# Mutating a minibinder against a Bacillales HxlR-type protein

The target was an HTH hxlR-type domain-containing protein from Bacillales.

Target sequence: MRPKLKHTYQIPSEATLDVLGGKWKTLILCQLYYGPKRTSELKKQMPDISQKILTQQLRELEEDGIVIRTVYSQVPPKVEYELSELGESLKPIMDLMCEWGERYLRGEIPGK

Starting binder: SSDEAEELEDDLMDMYDALMDPGYIFTEEQLEKLIRFFERKAAKLKGKPSKFTSFMLKIVLFLLKKLLKQKREQQ

Co-folded model of the target and the binder:
């Protein structure tokens, strides 16, 4: 059960984590950097995610206003996702998260 | 060829996404067309589909047939 977003946080980054939290959401958003993607295109870039979890993650992003979901009525239906304007504004944050992660993986942060 | 199996897999993933949408309402006729579409496309494959594609086909057909039964019972 997903909690509602609150308008009063102790630290504003709590709102960012409510939106981006979890294992898969930042990876999904990175796949959408350069335009709309079909659900199948997203799945292919994340082969370890189950179809059920992928669909759930995408719907949470849609509910938070981060992605736009378009269903094209045909047989069978086609479904595409793209970043909203709000989702586009998250790119600089995700880029910095990737830069920090790369340094961490290279052992540039002390750890044994 | 492998292109036909990949196309079926793509269609199955999109179909699953639409089936999980409570706001996407199917008519009885649409459900019948969708079941025929996937059954025909699967029958045209020249090889064994991947485990994932086989699994998705089973789930999608199960859900489509379940919805069709529900529509027919709601008269």
């Amino acid at each position: 059960m997903r909690p509602k977003l609150k308008h009063t946080y102790q630290i504003p980054s709590e709102a960012t984590l409510d939106v981006l939290g979890g294992k898969w959401k930042t990876l999904i958003l990175c796949q959408l950097y350069y335009g709309p993607k079909r659900t199948s295109e997203l799945k292919k870039q994340m082969p370890d995610i189950s179809q059920k979890i992928l669909t759930q993650q995408l719907r949470e992003l849609e509910e938070d206003g981060i992605v736009i979901r378009t269903v094209y009525s045909q047989v069978p239906p086609k479904v595409e996702y793209e970043l909203s304007e709000l989702g586009e504004s998250l790119k600089p944050i995700m880029d910095l998260m990737c830069e920090w992660g790369e340094r961490y993986l290279r052992g540039e942060i002390p750890g044994k | 060829s492998s292109d036909e199996a990949e196309e079926l897999e793509d269609d199955l993933m999109d179909m699953y996404d639409a089936l999980m949408d409570p706001g996407y309402i199917f008519t009885e006729e649409q459900l019948e067309k969708l079941i025929r579409f996937f059954e025909r496309k699967a029958a045209k494959l020249k090889g064994k589909p991947s485990k994932f594609t086989s699994f998705m086909l089973k789930i999608v057909l199960f859900l489509l047939k379940k919805l069709l039964k529900q529509k027919r019972e709601q008269q």

All structures and binding effects described here were predicted by computation, and none was measured.

## Helix 1 near target R38 and K44

Trial 1 made D11Q in binder helix 1, where the aspartate formed a salt bridge with target R38 and lay against P76. Predicted binding was essentially unchanged, and the starting design remained the incumbent, the best design so far. Glutamine kept the P76 contact without the salt bridge, suggesting that the charge was dispensable.

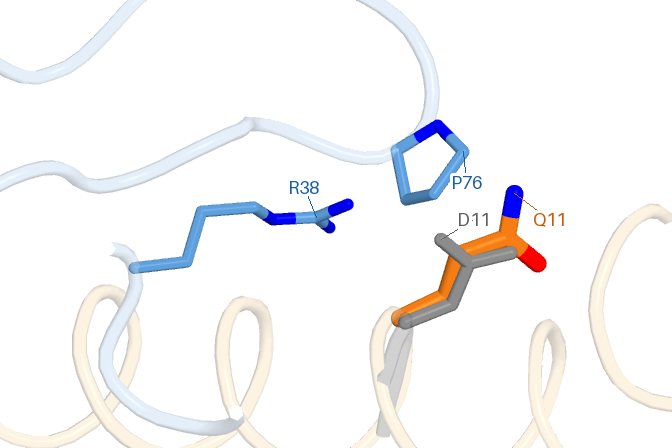
D11Q beside target R38 and P76, with the old side chain in gray, the new one in orange and target residues in blue. Only one of the repeated predictions is pictured each time, with dashes for its possible hydrogen bonds; the discussion ignores those that don't recur across predictions.

Trial 2 tested D10Y, replacing an aspartate that hydrogen-bonded to target S40 and paired with K44. The modelled interaction got weaker. Tyrosine touched S40 and hydrogen-bonded to K44, but its ring may have been too bulky for this polar spot.

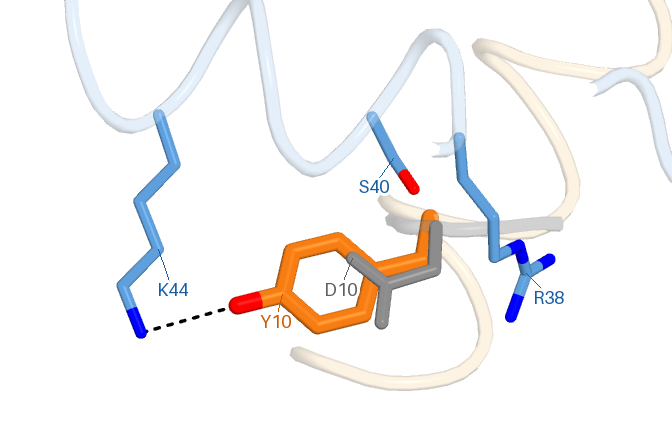
D10Y with target R38, S40 and K44.

## Helices 3 and 2, and the target's V75–P77 loop

In trial 3, M56F altered a helix 3 methionine resting on target Q51. The predicted effect was negative. Phenylalanine still met Q51, but binder D17 lost its bonds to target R59, which paired with binder D21 instead. The rigid ring may have shifted the binder's seating.

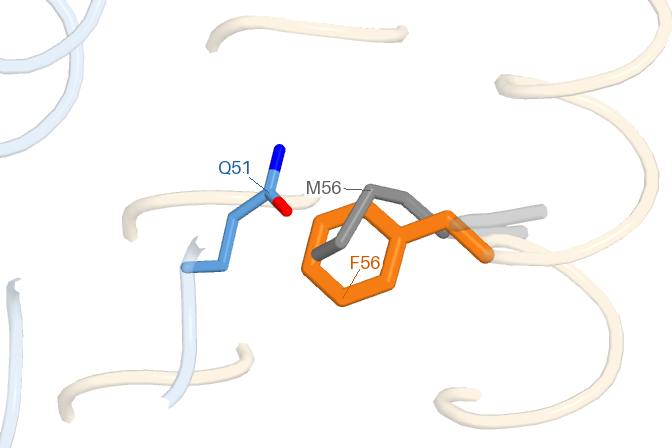
M56F with target Q51.

Trial 4 introduced F37Q in helix 2, where the ring covered target V75 and P76. Predicted binding was reduced. Glutamine reached only V75, and a polar amide was probably a poor cover for this nonpolar loop.

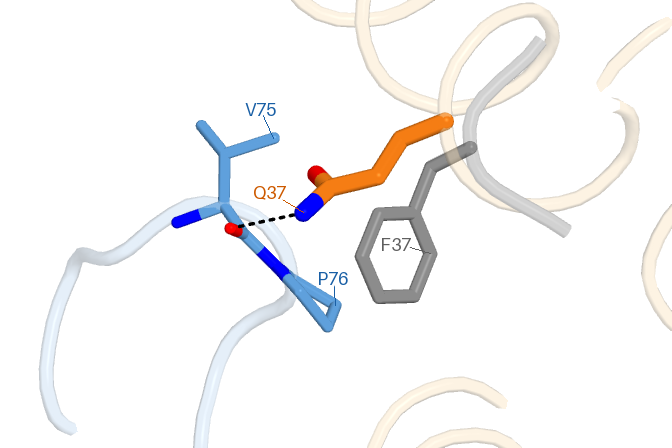
F37Q with target V75 and P76.

Trial 5, D11V, returned to the aspartate beside target R38 and P76. The modelled interaction weakened. Valine touched P76, but the salt bridge went, as did contacts from binder F37 and F38 to the target loop. Since glutamine had managed without the charge, valine's branched shape or lack of polarity was the likelier cause.

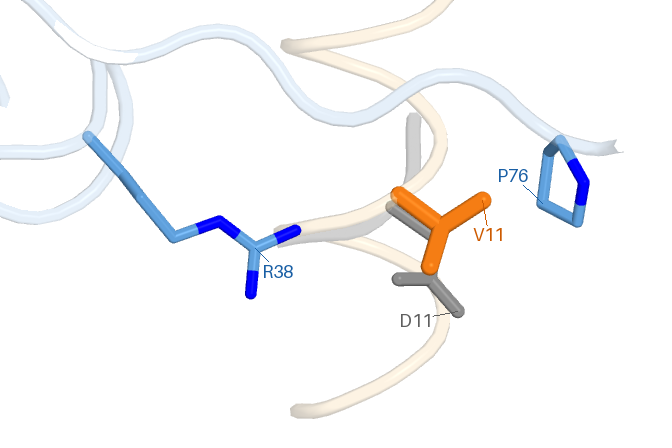
D11V with target R38 and P76.

## Around target K43 and Q51

Trial 6 applied Y16S to a helix 1 tyrosine lying against target Q51 and K52. Its predicted effect was negative. Serine only grazed Q51, apparently too short to replace the ring's broad surface.

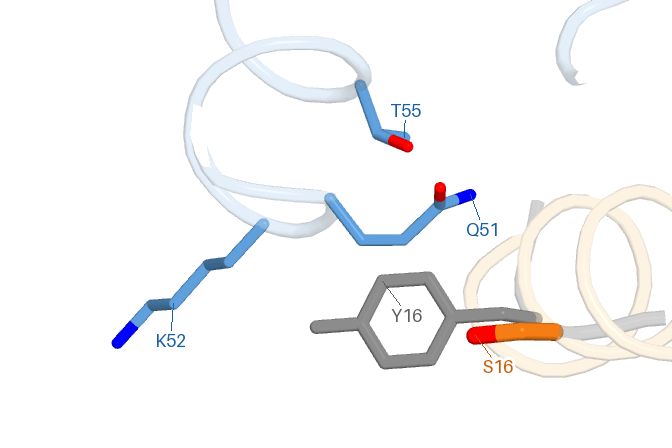
Y16S with target Q51, K52 and T55.

Trial 7 made M13E, where the helix 1 methionine stretched across target S40, K43 and Q51. Predicted binding stayed about level, so the incumbent stood. Glutamate kept those contacts, and its backbone hydrogen-bonded to Q51. Length and flexibility seemed to matter more here than hydrophobicity.

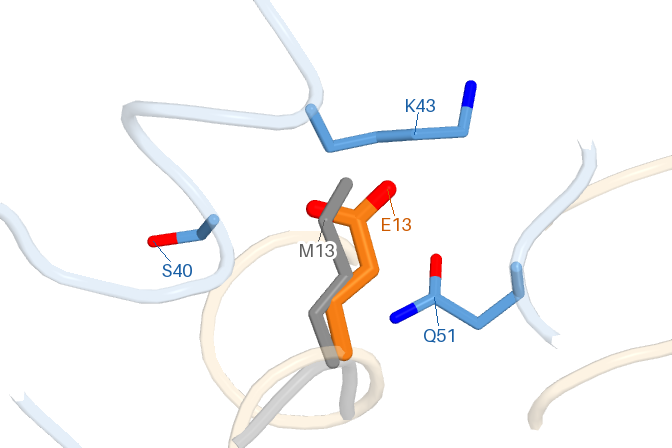
M13E with target S40, K43 and Q51.

In trial 8, F52L replaced a helix 3 ring that leaned on target K43. The modelled interaction hardly changed, and the mutation was not kept. Leucine had no lasting contact with the target, implying that the ring's contact with K43 contributed little.

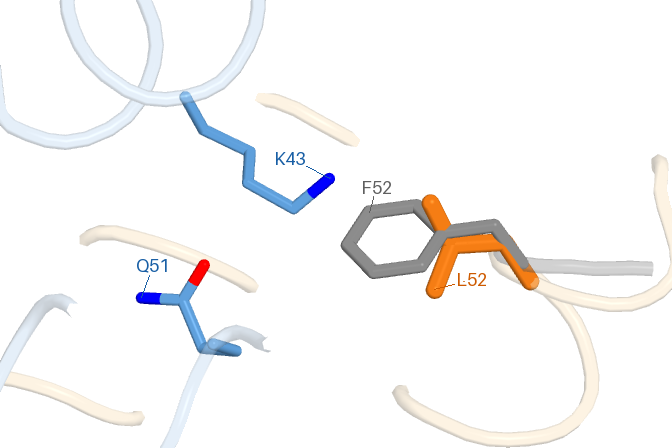
F52L with target K43 and Q51.

## The far end of helix 1 and the target's strands

Trial 9 tested D17I. This aspartate formed salt bridges with target R59 and R69, hydrogen-bonded to T39 and Y81, and touched V79, while its backbone also bonded to R59. Predicted binding was sharply reduced. Isoleucine retained only the V79 contact. A hydrocarbon side chain cannot satisfy arginines or hydroxyl groups, so dismantling this polar network probably explained the large loss.

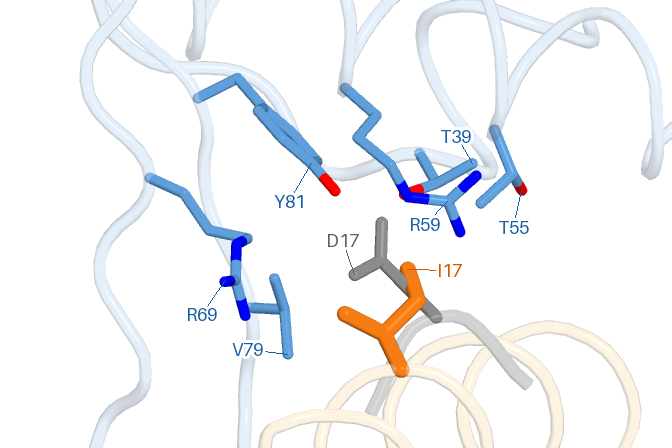
D17I with target T39, R59, R69, V79 and Y81.

Trial 10, A18V, enlarged an alanine that sat against target P77. The modelled interaction got stronger, and this design became the incumbent. Valine stayed on P77, and binder F52 gained contact with target Q51. The extra methyl groups plausibly filled the space beside the proline more snugly.

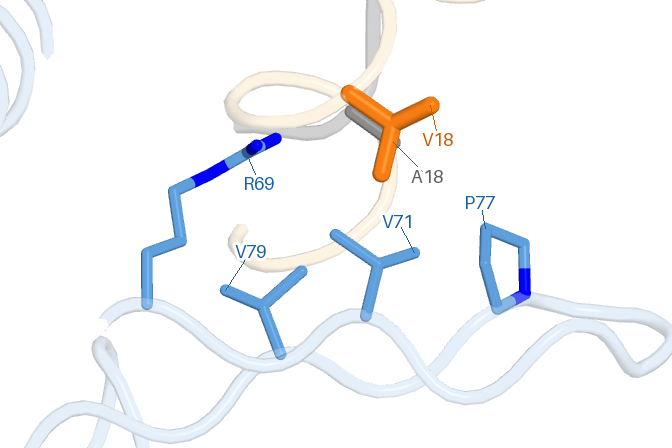
A18V with target R69, V71, P77 and V79.

Trial 11 added D17E to the A18V incumbent, lengthening the aspartate that linked target R59, R69 and Y81. The predicted effect was negative. Glutamate held R59 and Y81 and touched T55, but lost R69 and V79. Charge alone was apparently insufficient, as the longer chain seemed to misplace the carboxylate.

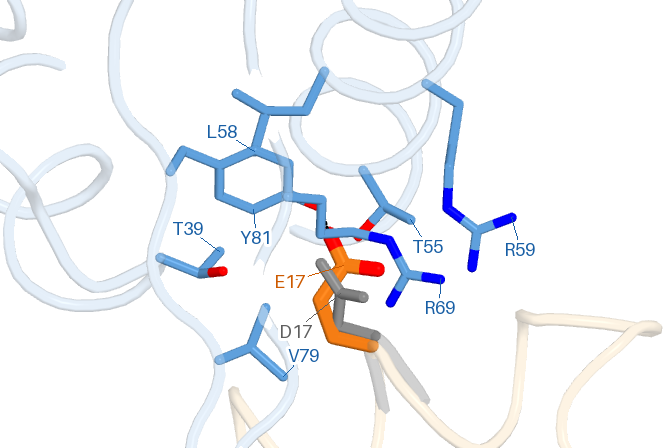
D17E with target T55, R59, R69, V79 and Y81.

## Helix 1 along target T39, S40 and P77

Trial 12 made M13F at the methionine spanning target S40, K43 and Q51. Predicted binding fell. The ring touched the same residues, but binder M20 left target T55 and binder F52 left Q51. A stiff, wide side chain may have held neighboring parts of the binder away.

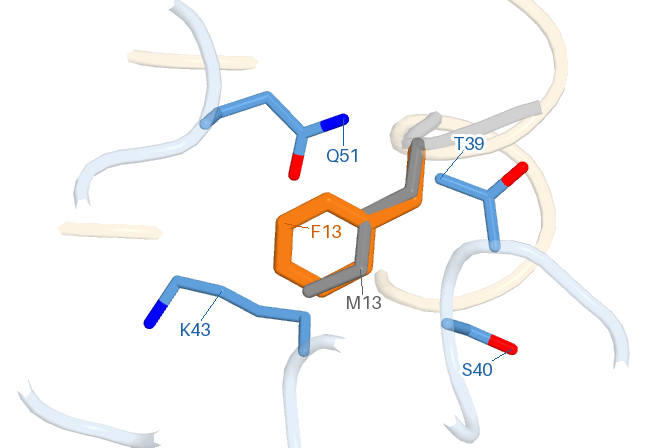
M13F with target T39, S40, K43 and Q51.

In trial 13, D10A trimmed the aspartate bonded to target S40 and K44. Predicted binding improved, making D10A/A18V the incumbent. Alanine merely brushed target R38 and S40, yet binder M13 now touched target T39 and binder D14 hydrogen-bonded to it. A small, helix-favoring residue probably let helix 1 settle closer, outweighing the lost salt bridge.

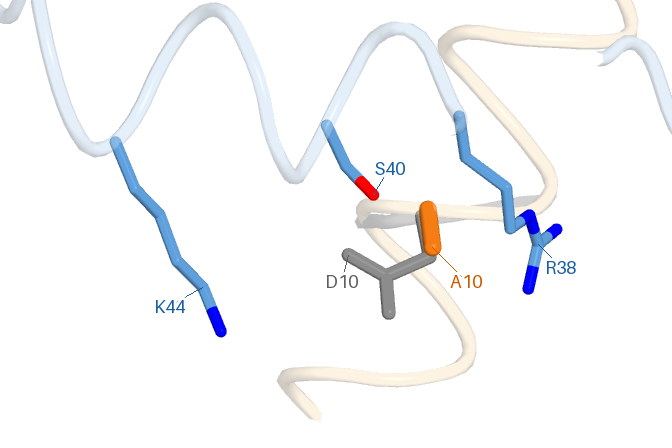
D10A with target R38, S40 and K44.

Trial 14 introduced M15F, where the methionine lay on target P77. The modelled interaction became much weaker. Phenylalanine reached P76 as well as P77, but binder D11 lost P76, and the recently gained contacts with target T39 were lost or rearranged. The ring may have wedged helix 1 out of position despite its wider reach.

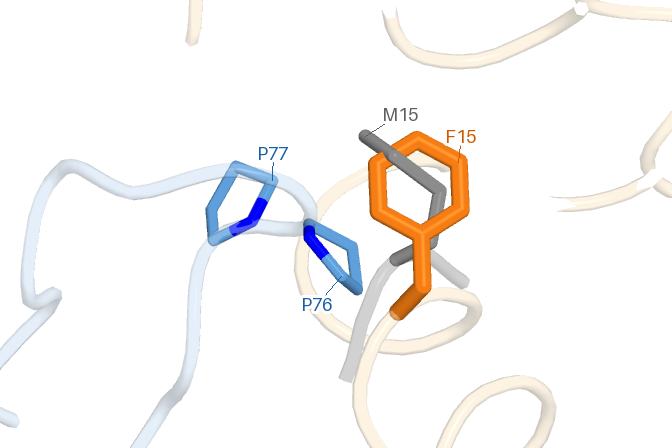
M15F with target P76 and P77.

## The binder loop near target V71

Trial 15, Y24F, removed the hydroxyl from a loop tyrosine resting on target V71. The predicted effect was neutral, leaving the incumbent in place. Phenylalanine made only faint contact with V71, suggesting that neither the hydroxyl nor close packing there was critical.

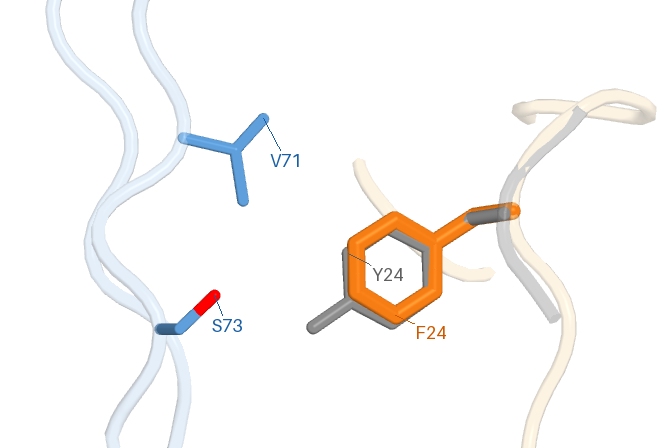
Y24F with target V71 and S73.

## Helix 1 facing target R38–K44

Trial 16 tested M13D on the methionine that now touched target T39, S40, K43 and Q51. Predicted binding was reduced. Aspartate gained a salt bridge with K43 but lost T39, and binder F52 came away from the target. Glutamate had been tolerated in the starting design, so short reach was a likelier problem than charge.

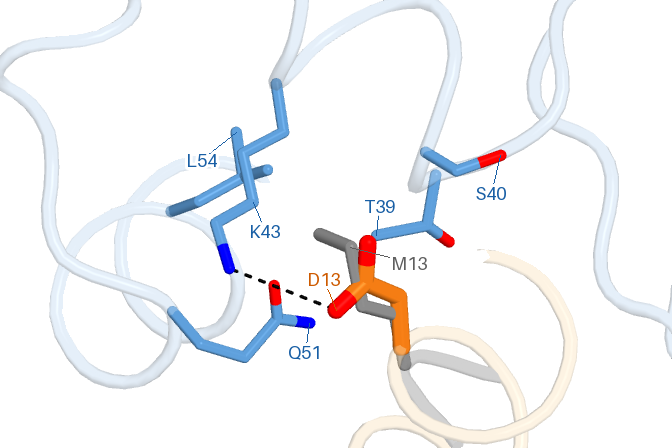
M13D with target T39, S40, K43 and Q51.

Trial 17 repeated D11Q on the D10A/A18V incumbent, whose aspartate still paired with target R38 and touched P76. Again the modelled interaction was about as strong, and the mutation was not adopted. Glutamine kept only the P76 contact, reinforcing the inference that this salt bridge was optional.

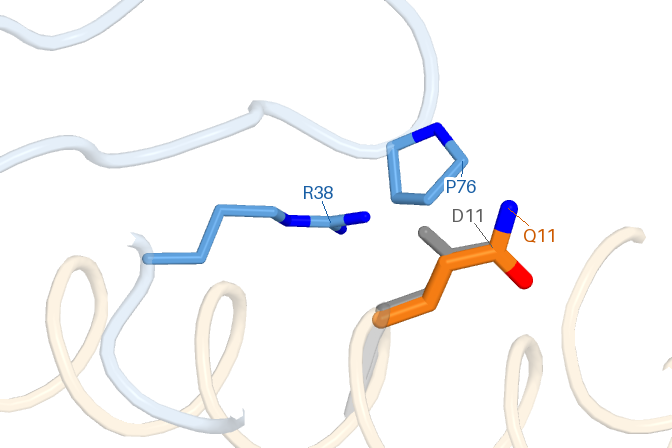
D11Q with target R38 and P76.

Trial 18 made A10N at the alanine that skimmed target R38 and S40. The predicted effect was negative. Asparagine touched S40 and hydrogen-bonded to K44, but binder M13 and D14 lost their contacts with target T39. As with aspartate and tyrosine, reaching K44 seemed to be worth less than a close fit.

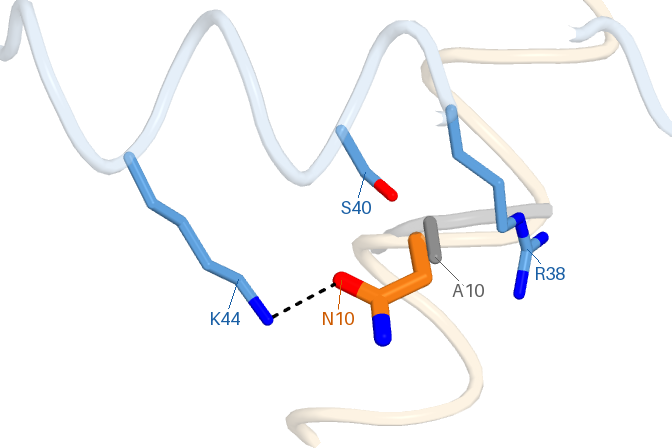
A10N with target R38, S40 and K44.

## What this target wants from a binder

The best design overall was D10A/A18V, with a confidently modelled interface and predicted binding far stronger than at the start.

Final binder: SSDEAEELEADLMDMYDVLMDPGYIFTEEQLEKLIRFFERKAAKLKGKPSKFTSFMLKIVLFLLKKLLKQKREQQ

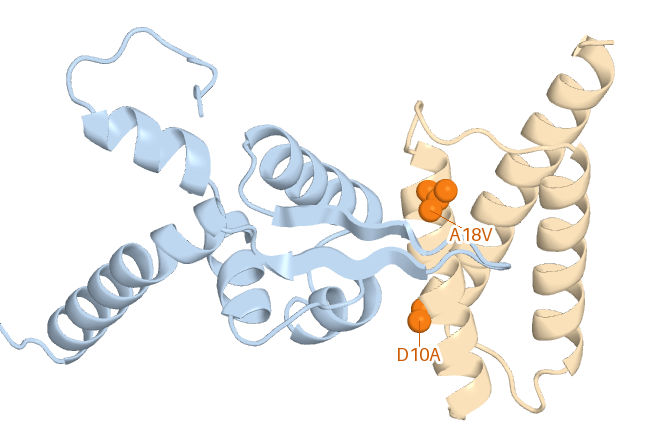
The whole final complex, with the target in pale blue, the binder in pale orange and the side chains that differ from the start as orange spheres.

The predictions favored an interface carried by binder helix 1, with aspartate at position 17 linking target R59, R69 and Y81. Binder D14 and D21 also paired with target arginines, though neither was mutated. Elsewhere on the binder, the models preferred alanine at 10, valine over alanine at 18, a long, flexible side chain at 13 and a polar one at 11. They also favored keeping binder Y16 against target Q51 and binder F37 on the V75–P77 loop, while positions 24 and 52 tolerated conservative changes.

The predictions argued against replacing binder D17, even with glutamate, against swapping methionine for phenylalanine at 13, 15 or 56, and against enlarging position 10. Overall, they appeared to favor side chains sized to let helix 1 sit snugly over those that merely added a polar bond.